User: What is the starting design, and how does it sit on its target?

The target, a CinA C-terminal domain-containing protein from Alphaproteobacteria: MKHFNDLDKLINILKKKKVKVCIAESLTGGKVAYSFIKIKGASEIFDFSIVCYSNNSKSYFFNADKIIKKYGVVSYETAKIMLDKIQNFTISQKRLRLSCTGYASQSLSNQNIDVGTVYIGVGFGTKTKIIKKKFRNNGRVSIINSTINALIYESIQILSR

The starting design, a 63-residue minibinder: GFPITIIYNSKSSKLPFFKEIKKFLKKILKELEETKKIKGKKYRATYEEDGDIITITIFPLDS

Predicted starting complex, target first:
């Protein structure tokens, strides 16, 4: 609910500028895409989302294997390659590009992960920005919602002069 | 492993995105068919429509 006014603002900007959103998401499980497609007329502002939860799926879609091995799956470099690679899937510079990768919950196989660490990427035209966020670990849903809110905020900024 | 989900606007089917997704799906389906010939692993895919929005989910299956 807190991000409701910001989401409406972003959607209005997208419609006015005739900009569509393209997304590469991981921890959020498709909920970034859902924020846009749940509204009436979503096809005006939404192109695609690729939800790659696992390291293998990121390697397949984003050619991220070397980056993940060197910098980790939750890193500036992984969020950036996800953002850059979805550019190749469009034919227009009028696309808002979004990426996110992060730790939303503990792993049974790795108890030393920093839950709440998320990298988000936002791009429009030649402008790109990758931001590290450290959200409070109030649970998986809270971290996912915080990630979505940060993406919306940064999208408004990059689309504004 | 975890599924791969592709959510897209059907009116964007002419974008390079659709060509790359089509190549990816074709590769996955070919691997499943070759594996089925030798009774190997398979992938299941689901397809959902809601207006112009299409959701495809690919699940790896045990053989």
């Amino acid at each position: 609910m807190k991000h409701f006014n910001d989401l409406d603002k972003l959607i209005n900007i997208l419609k006015k500028k005739k900009v569509k959103v393209c997304i590469a998401e991981s921890l959020t499980g498709g909920k970034v895409a859902y924020s846009f497609i749940k509204i009436k007329g979503a096809s005006e502002i939404f192109d695609f989302s690729i939800v790659c939860y696992s390291n293998n799926s990121k390697s397949y879609f984003f050619n991220a294997d070397k980056i993940i091995k060197k910098y980790g799956v939750v890193s500036y470099e992984t969020a950036k390659i996800m953002l850059d690679k979805i550019q190749n899937f469009t034919i227009s510079q009028k696309r808002l590009r979004l990426s996110c990768t992060g730790y939303a919950s503990q792993s049974l196989s790795n108890q030393n992960i920093d839950v709440g660490t998320v990298y988000i990427g936002v791009g429009f035209g030649t402008k790109t920005k990758i931001i590290k966020k450290k959200f409070r670990n109030n649970g998986r849903v809270s971290i996912i919602n915080s990630t979505i809110n940060a993406l919306i905020y940064e999208s408004i900024q990059i689309l504004s002069r | 492993g975890f599924p791969i989900t592709i959510i897209y606007n059907s009116k964007s089917s002419k974008l390079p995105f659709f060509k790359e997704i089509k190549k990816f799906l074709k590769k996955i389906l070919k691997e499943l068919e070759e594996t089925k010939k030798i009774k190997g692993k398979k992938y299941r895919a689901t397809y959902e429509e809601d207006g112009d929005i299409i959701t495809i989910t690919i699940f790896p299956l045990d053989s």

Reply: The binder's first strand pairs with a target strand, its Thr5, Ile7 and Asn9 making backbone hydrogen bonds to the target's Val51, Ser49 and Asp47. Its helix lies against the target's Tyr60, Phe61 and Phe89. All structures and binding outcomes here are computed, not measured.

User: What does S12I do?

Reply: Predicted affinity increases. The binder's loop residue Ser12 hydrogen-bonds to the target's Asp47, whereas isoleucine packs against the target's Lys20, Glu44, Ile45 and Asp47, and the binder's Ser13 takes over the hydrogen bonding. Covering more surface while keeping Asp47 paired probably helps. The substitution stays.

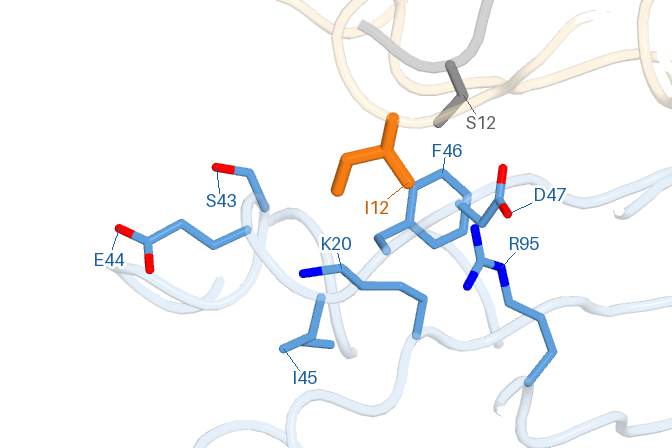
S12I near the target's Lys20, Ile45 and Asp47, with the old side chain gray, the new one orange and target residues blue. These views use one predicted model apiece and draw its polar contacts as dashes; the text follows the consensus of the predictions, so the two can differ.

User: And I4N/N9D/P16T?

Reply: This is a large predicted loss, with no reliable pose. The binder's Ile4 loses a hydrophobic side chain that lies on the target's Phe61, and Asp9 would bring negative charge beside the target's Asp47. Its Pro16, which touches the target's Phe89, also changes, so the blame cannot be assigned.

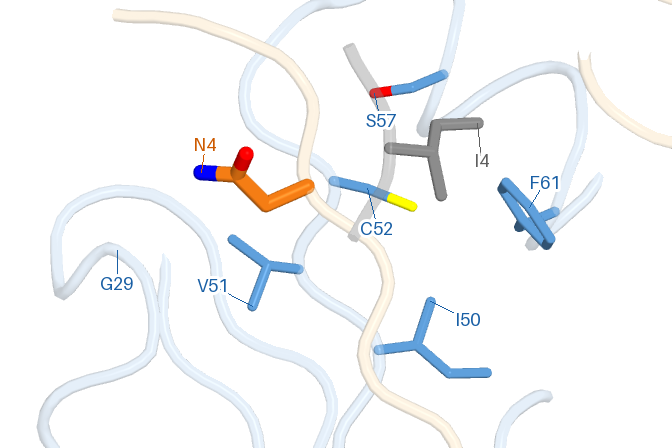
I4N beside the target's Cys52, Ser57 and Phe61.

User: What about Y8N/E31F?

Reply: The binder is far less likely to bind, by the model, and its placement becomes uncertain. Asparagine would cover less of the target's Phe48 than the binder's Tyr8 does, and phenylalanine cannot make the hydrogen bond from the binder's Glu31 to the target's Tyr60. Either could matter.

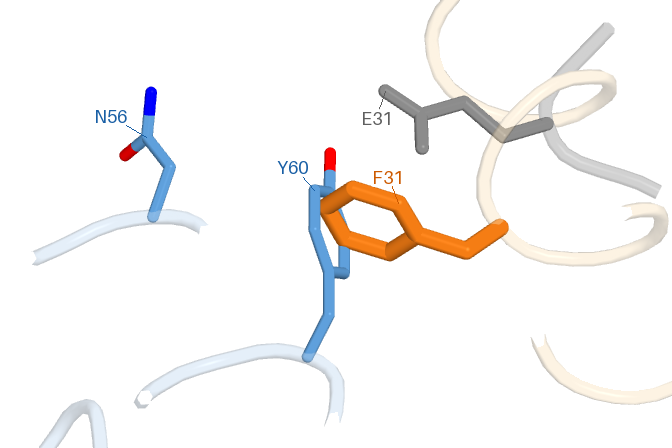
E31F, laid onto the earlier pose, near the target's Asn56 and Tyr60.

User: How does P3K/T35R fare?

Reply: It is predicted to strengthen binding. The binder's Pro3 only grazes the target, but Lys3 packs against the target's Tyr53. In the binder's helix, Thr35 has no lasting contact, while Arg35 hydrogen-bonds to the target's Tyr60. Longer reach may help at either position, and both are carried forward.

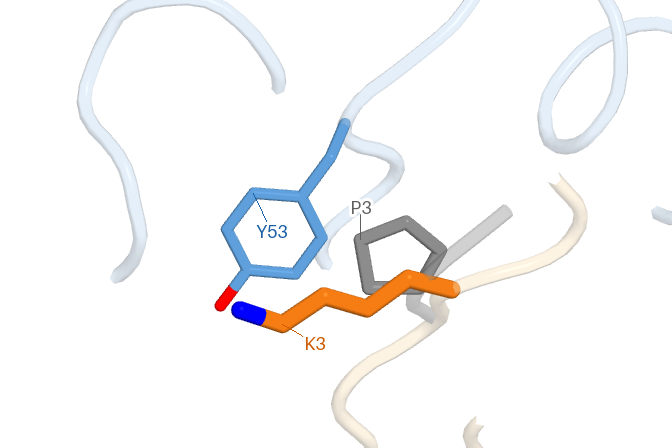
P3K beside the target's Tyr53.

User: What happens with I4W/I12F/K27V?

Reply: Predicted affinity decreases sharply, and no dependable pose emerges. Aromatic rings may be too bulky where the binder's Ile4 and Ile12 already pack, and valine cannot reproduce the hydrogen bond from its Lys27 to the backbone of the target's Tyr60.

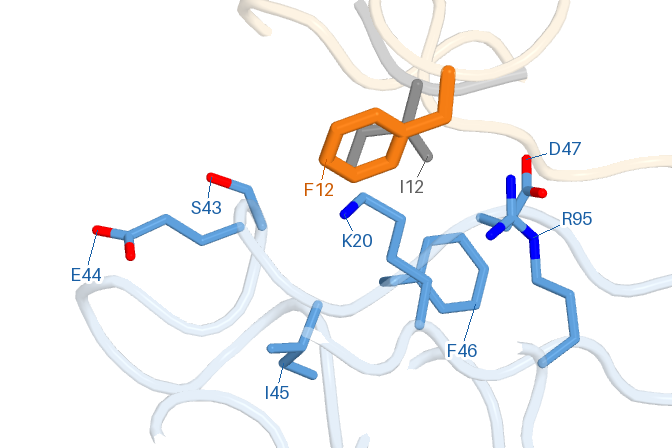
I12F near the target's Lys20, Ile45 and Asp47.

User: And K39T?

Reply: Predicted binding is essentially unchanged. Neither residue in this binder loop holds a contact with the target, so the best design so far stands.

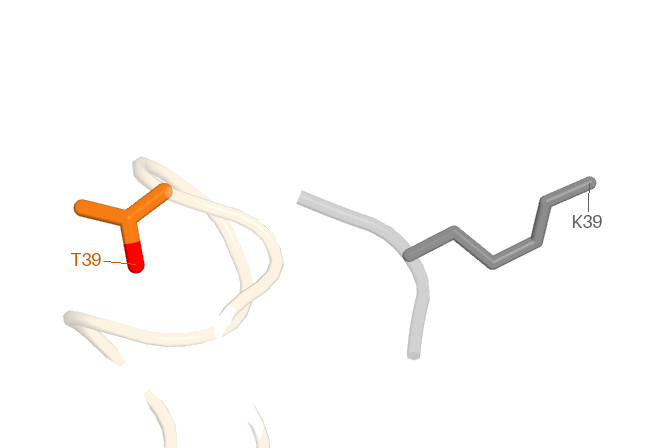
K39T, with no target residue close enough to draw.

User: What does I21L/I28A do?

Reply: It is predicted to weaken binding. These binder helix positions still touch the target's Phe61 and Tyr60 respectively, while the binder's Glu20 loses contact with the target's Asn88. The helix may fit less closely, but the two substitutions cannot be separated.

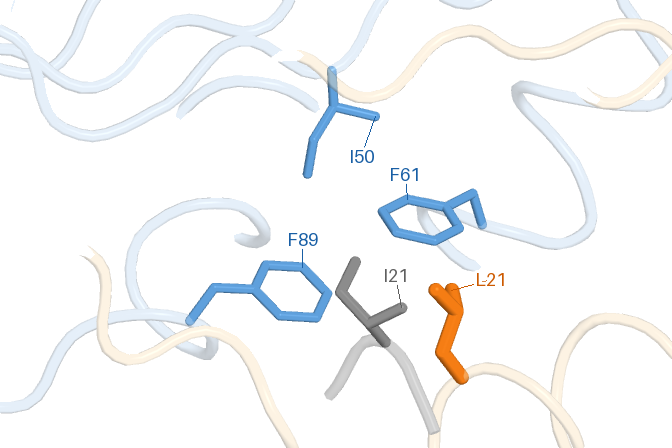
I21L among the target's Ile50, Phe61 and Phe89.

User: How about E20K/E31M?

Reply: This gives a predicted loss. The binder's Glu20 packs against the target's Asn88 and Phe89, and its Glu31 hydrogen-bonds to the target's Tyr60. Neither replacement keeps a steady contact here, and the binder's Phe17 loses its backbone bond to Phe89, suggesting a looser helix.

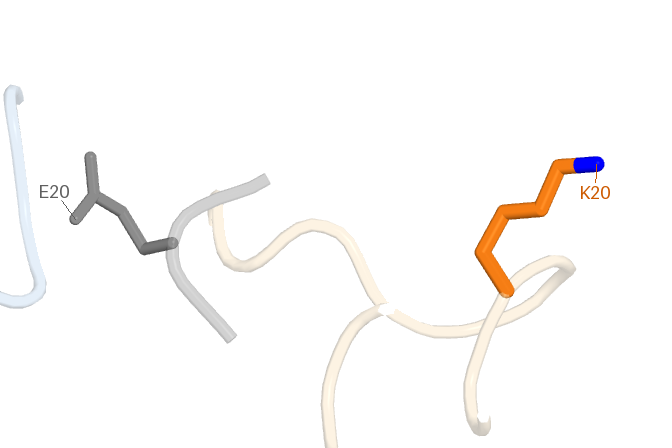
E20K, with no target residue near enough to show.

User: And I4T/N9R?

Reply: Predicted affinity decreases steeply, leaving no trustworthy pose. Threonine offers the target's Phe61 less hydrophobic surface than the binder's Ile4. Arginine may be too long to copy the hydrogen bonds from the binder's Asn9 to the backbone of the target's Ser43 and Phe46.

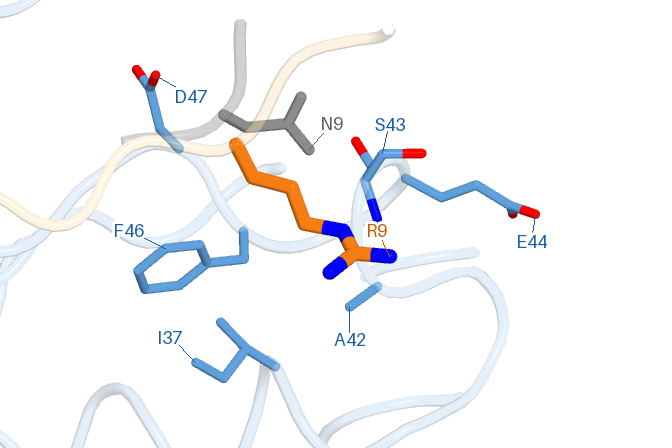
N9R near the target's Ser43, Phe46 and Asp47.

User: What comes of I7K/E20F/R35H?

Reply: The model finds it much less likely to bind and cannot place it confidently. Lysine would put a charge where the binder's Ile7 packs on the target's Phe46, a plausible cost. The binder's helix contacts through Glu20 and Arg35 change too, so the cause stays open.

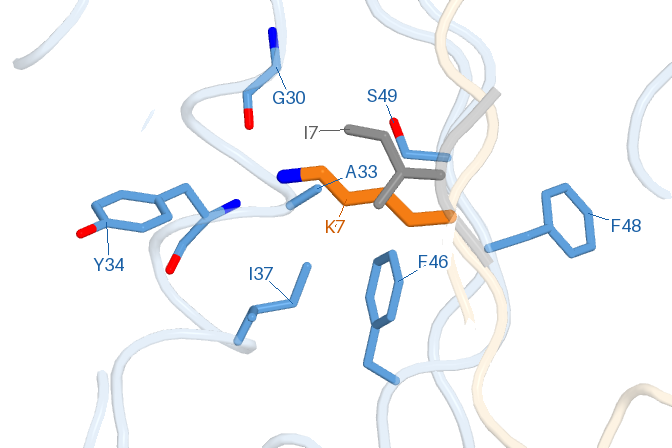
I7K, laid onto the earlier pose, near the target's Ile37, Phe46 and Ser49.

User: What about K14G/E20K/E31M?

Reply: This is a predicted gain, and all three are kept. The binder's Lys20 now hydrogen-bonds to the backbone of the target's Asn88 and packs on its Phe89, while the binder's Met31 rests on the target's Tyr60. Only K14G distinguishes this from the E20K/E31M trial, yet binder position 14 has no steady contact with either side chain. Glycine's flexibility may let the helix settle differently.

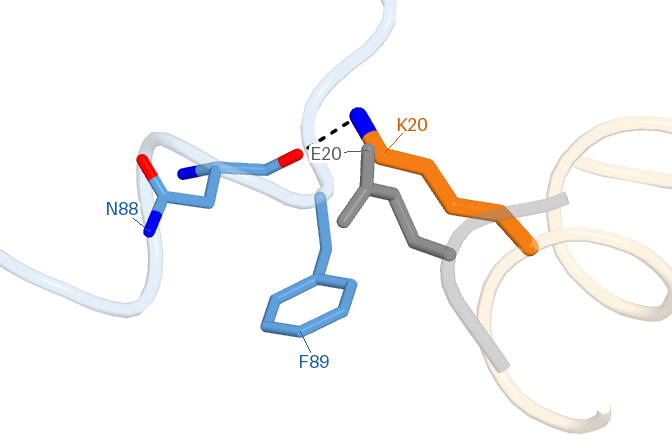
E20K beside the target's Asn88 and Phe89.

User: And S13N/I28A?

Reply: The binder is more likely to bind, by the model, and both carry forward. Like Ser13, the binder's Asn13 hydrogen-bonds to the target's Asp47, but it also reaches that residue's backbone. The binder's smaller Ala28 keeps the target's Tyr60 and gives up Phe61, while the binder's Gly1 gains a bond to the target's Asn56. I28A also appears in an earlier losing pair, so neither substitution earns sole credit.

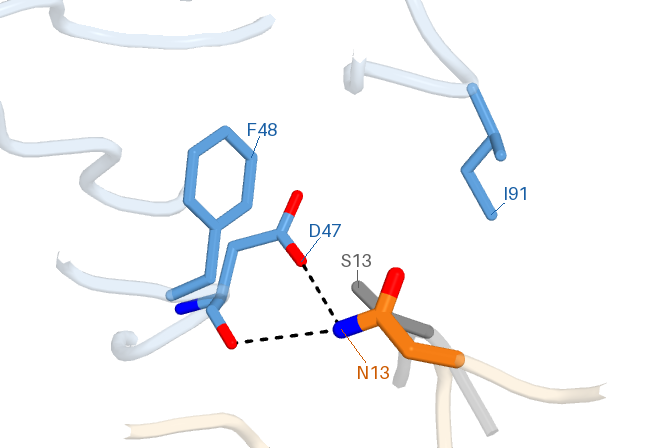
S13N near the target's Asp47, Phe48 and Ile91.

User: Does E34K matter?

Reply: Predicted affinity holds level. This binder helix position has no stable target contact with either charge, and the substitution is dropped.

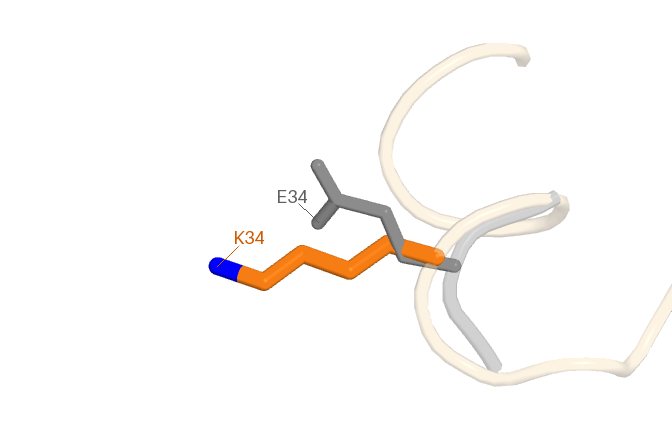
E34K, with no target residue within drawing range.

User: And S10K?

Reply: There is no appreciable predicted change, so it is not kept. A few contacts shift elsewhere, but neither side chain in this binder loop steadily engages the target.

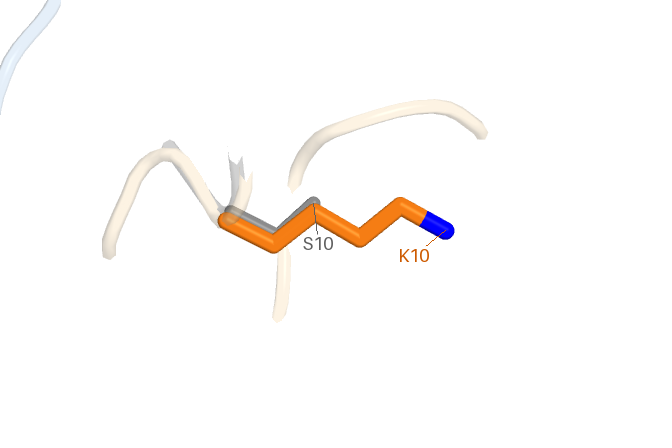
S10K, with no target residue close enough to appear.

User: What does N13S/Y47R do?

Reply: The binder is about as likely to bind as before, by the model, and neither is adopted. Its Ser13 retains one hydrogen bond to the target's Asp47, suggesting that asparagine's extra backbone bond is dispensable. Binder position 47, on the second strand, makes no lasting contact either way.

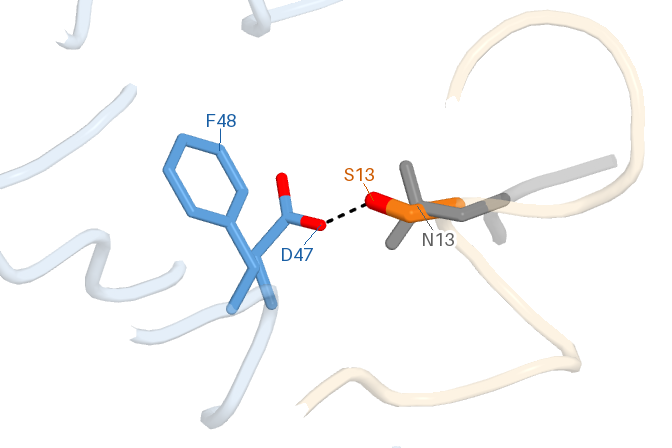
N13S beside the target's Asp47 and Phe48.

User: How about N13S/L29A/T46V?

Reply: This is predicted to weaken binding greatly. The binder's Ser13 still bonds to the target's Asp47, but contacts with the target's Asn56, Asn88 and Ile91 are lost elsewhere. Since N13S is tolerated in the previous trial, suspicion falls on L29A or T46V. Neither position steadily touches the target, so the effect may pass through the binder's own fold.

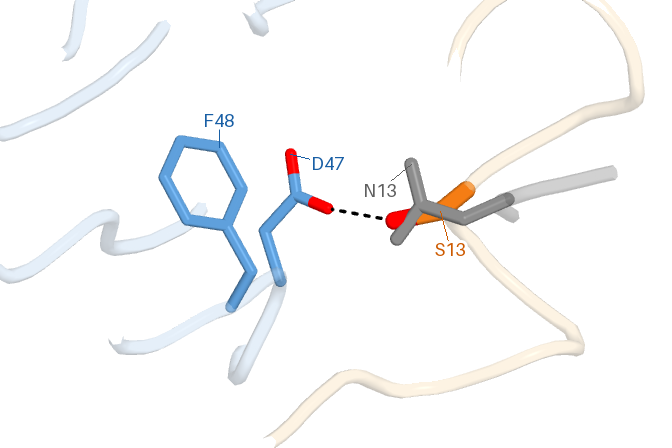
N13S next to the target's Asp47 and Phe48.

User: And G1S/I4K?

Reply: The predicted loss is large, with no convincing pose. Lysine would place a charge where the binder's Ile4 meets the target's Ile50, Cys52 and Phe61. Serine might also disturb the backbone bonds from the binder's Gly1 to the target's Ser54 and Asn56.

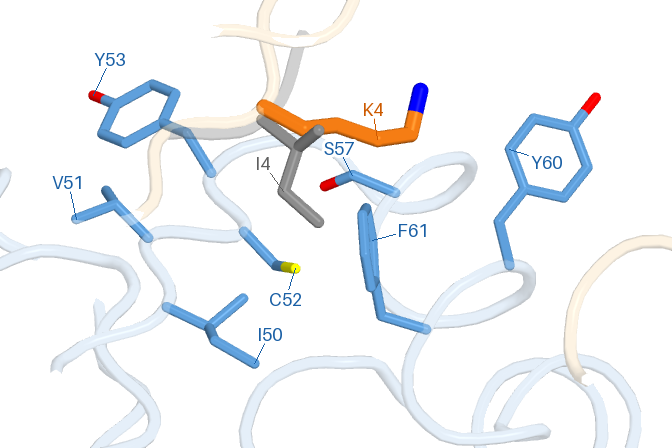
I4K among the target's Ile50, Cys52 and Phe61.

User: Which design comes out best?

Reply: The one carrying P3K/S12I/S13N/K14G/E20K/I28A/E31M/T35R. It has a confidently modelled interface and is far more likely to bind than the start, by the model.

Its sequence: GFKITIIYNSKINGLPFFKKIKKFLKKALKMLEERKKIKGKKYRATYEEDGDIITITIFPLDS

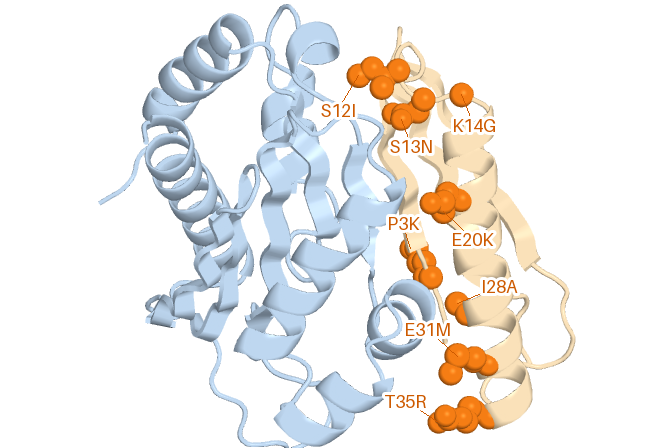
The final complex, with the target pale blue, the binder pale orange and side chains that differ from the start as orange spheres.

User: What does this target want from a binder?

Reply: The predictions favor a strand paired along the target's Asp47 to Tyr53, with the binder's Ile4, Ile7 and Tyr8 covering the target's Phe61, Phe46 and Phe48, and its Asn9 bonding to the target's backbone. In the following binder loop, they favor isoleucine at 12, a small hydrogen-bond donor at 13 for the target's Asp47, and glycine at 14 when Lys20 and Met31 are present.

The favored binder helix presents hydrophobic side chains, including Phe17, Phe24 and Met31, to the target's Phe89, Phe61 and Tyr60. Long positive side chains suit the edges: the binder's Lys3 lies on the target's Tyr53, its Lys20 bonds to the target's Asn88, and its Arg35 forms a salt bridge with the target's Asp65, though near the like-charged Lys69.

The predictions argue against polar, charged or bulky replacements for the binder's Ile4 and against replacing its Ile7, Tyr8 or Asn9, although each is tried only alongside other substitutions. Binder positions 10, 34 and 39 appear tolerant, but a residue without target contacts is not automatically safe to change.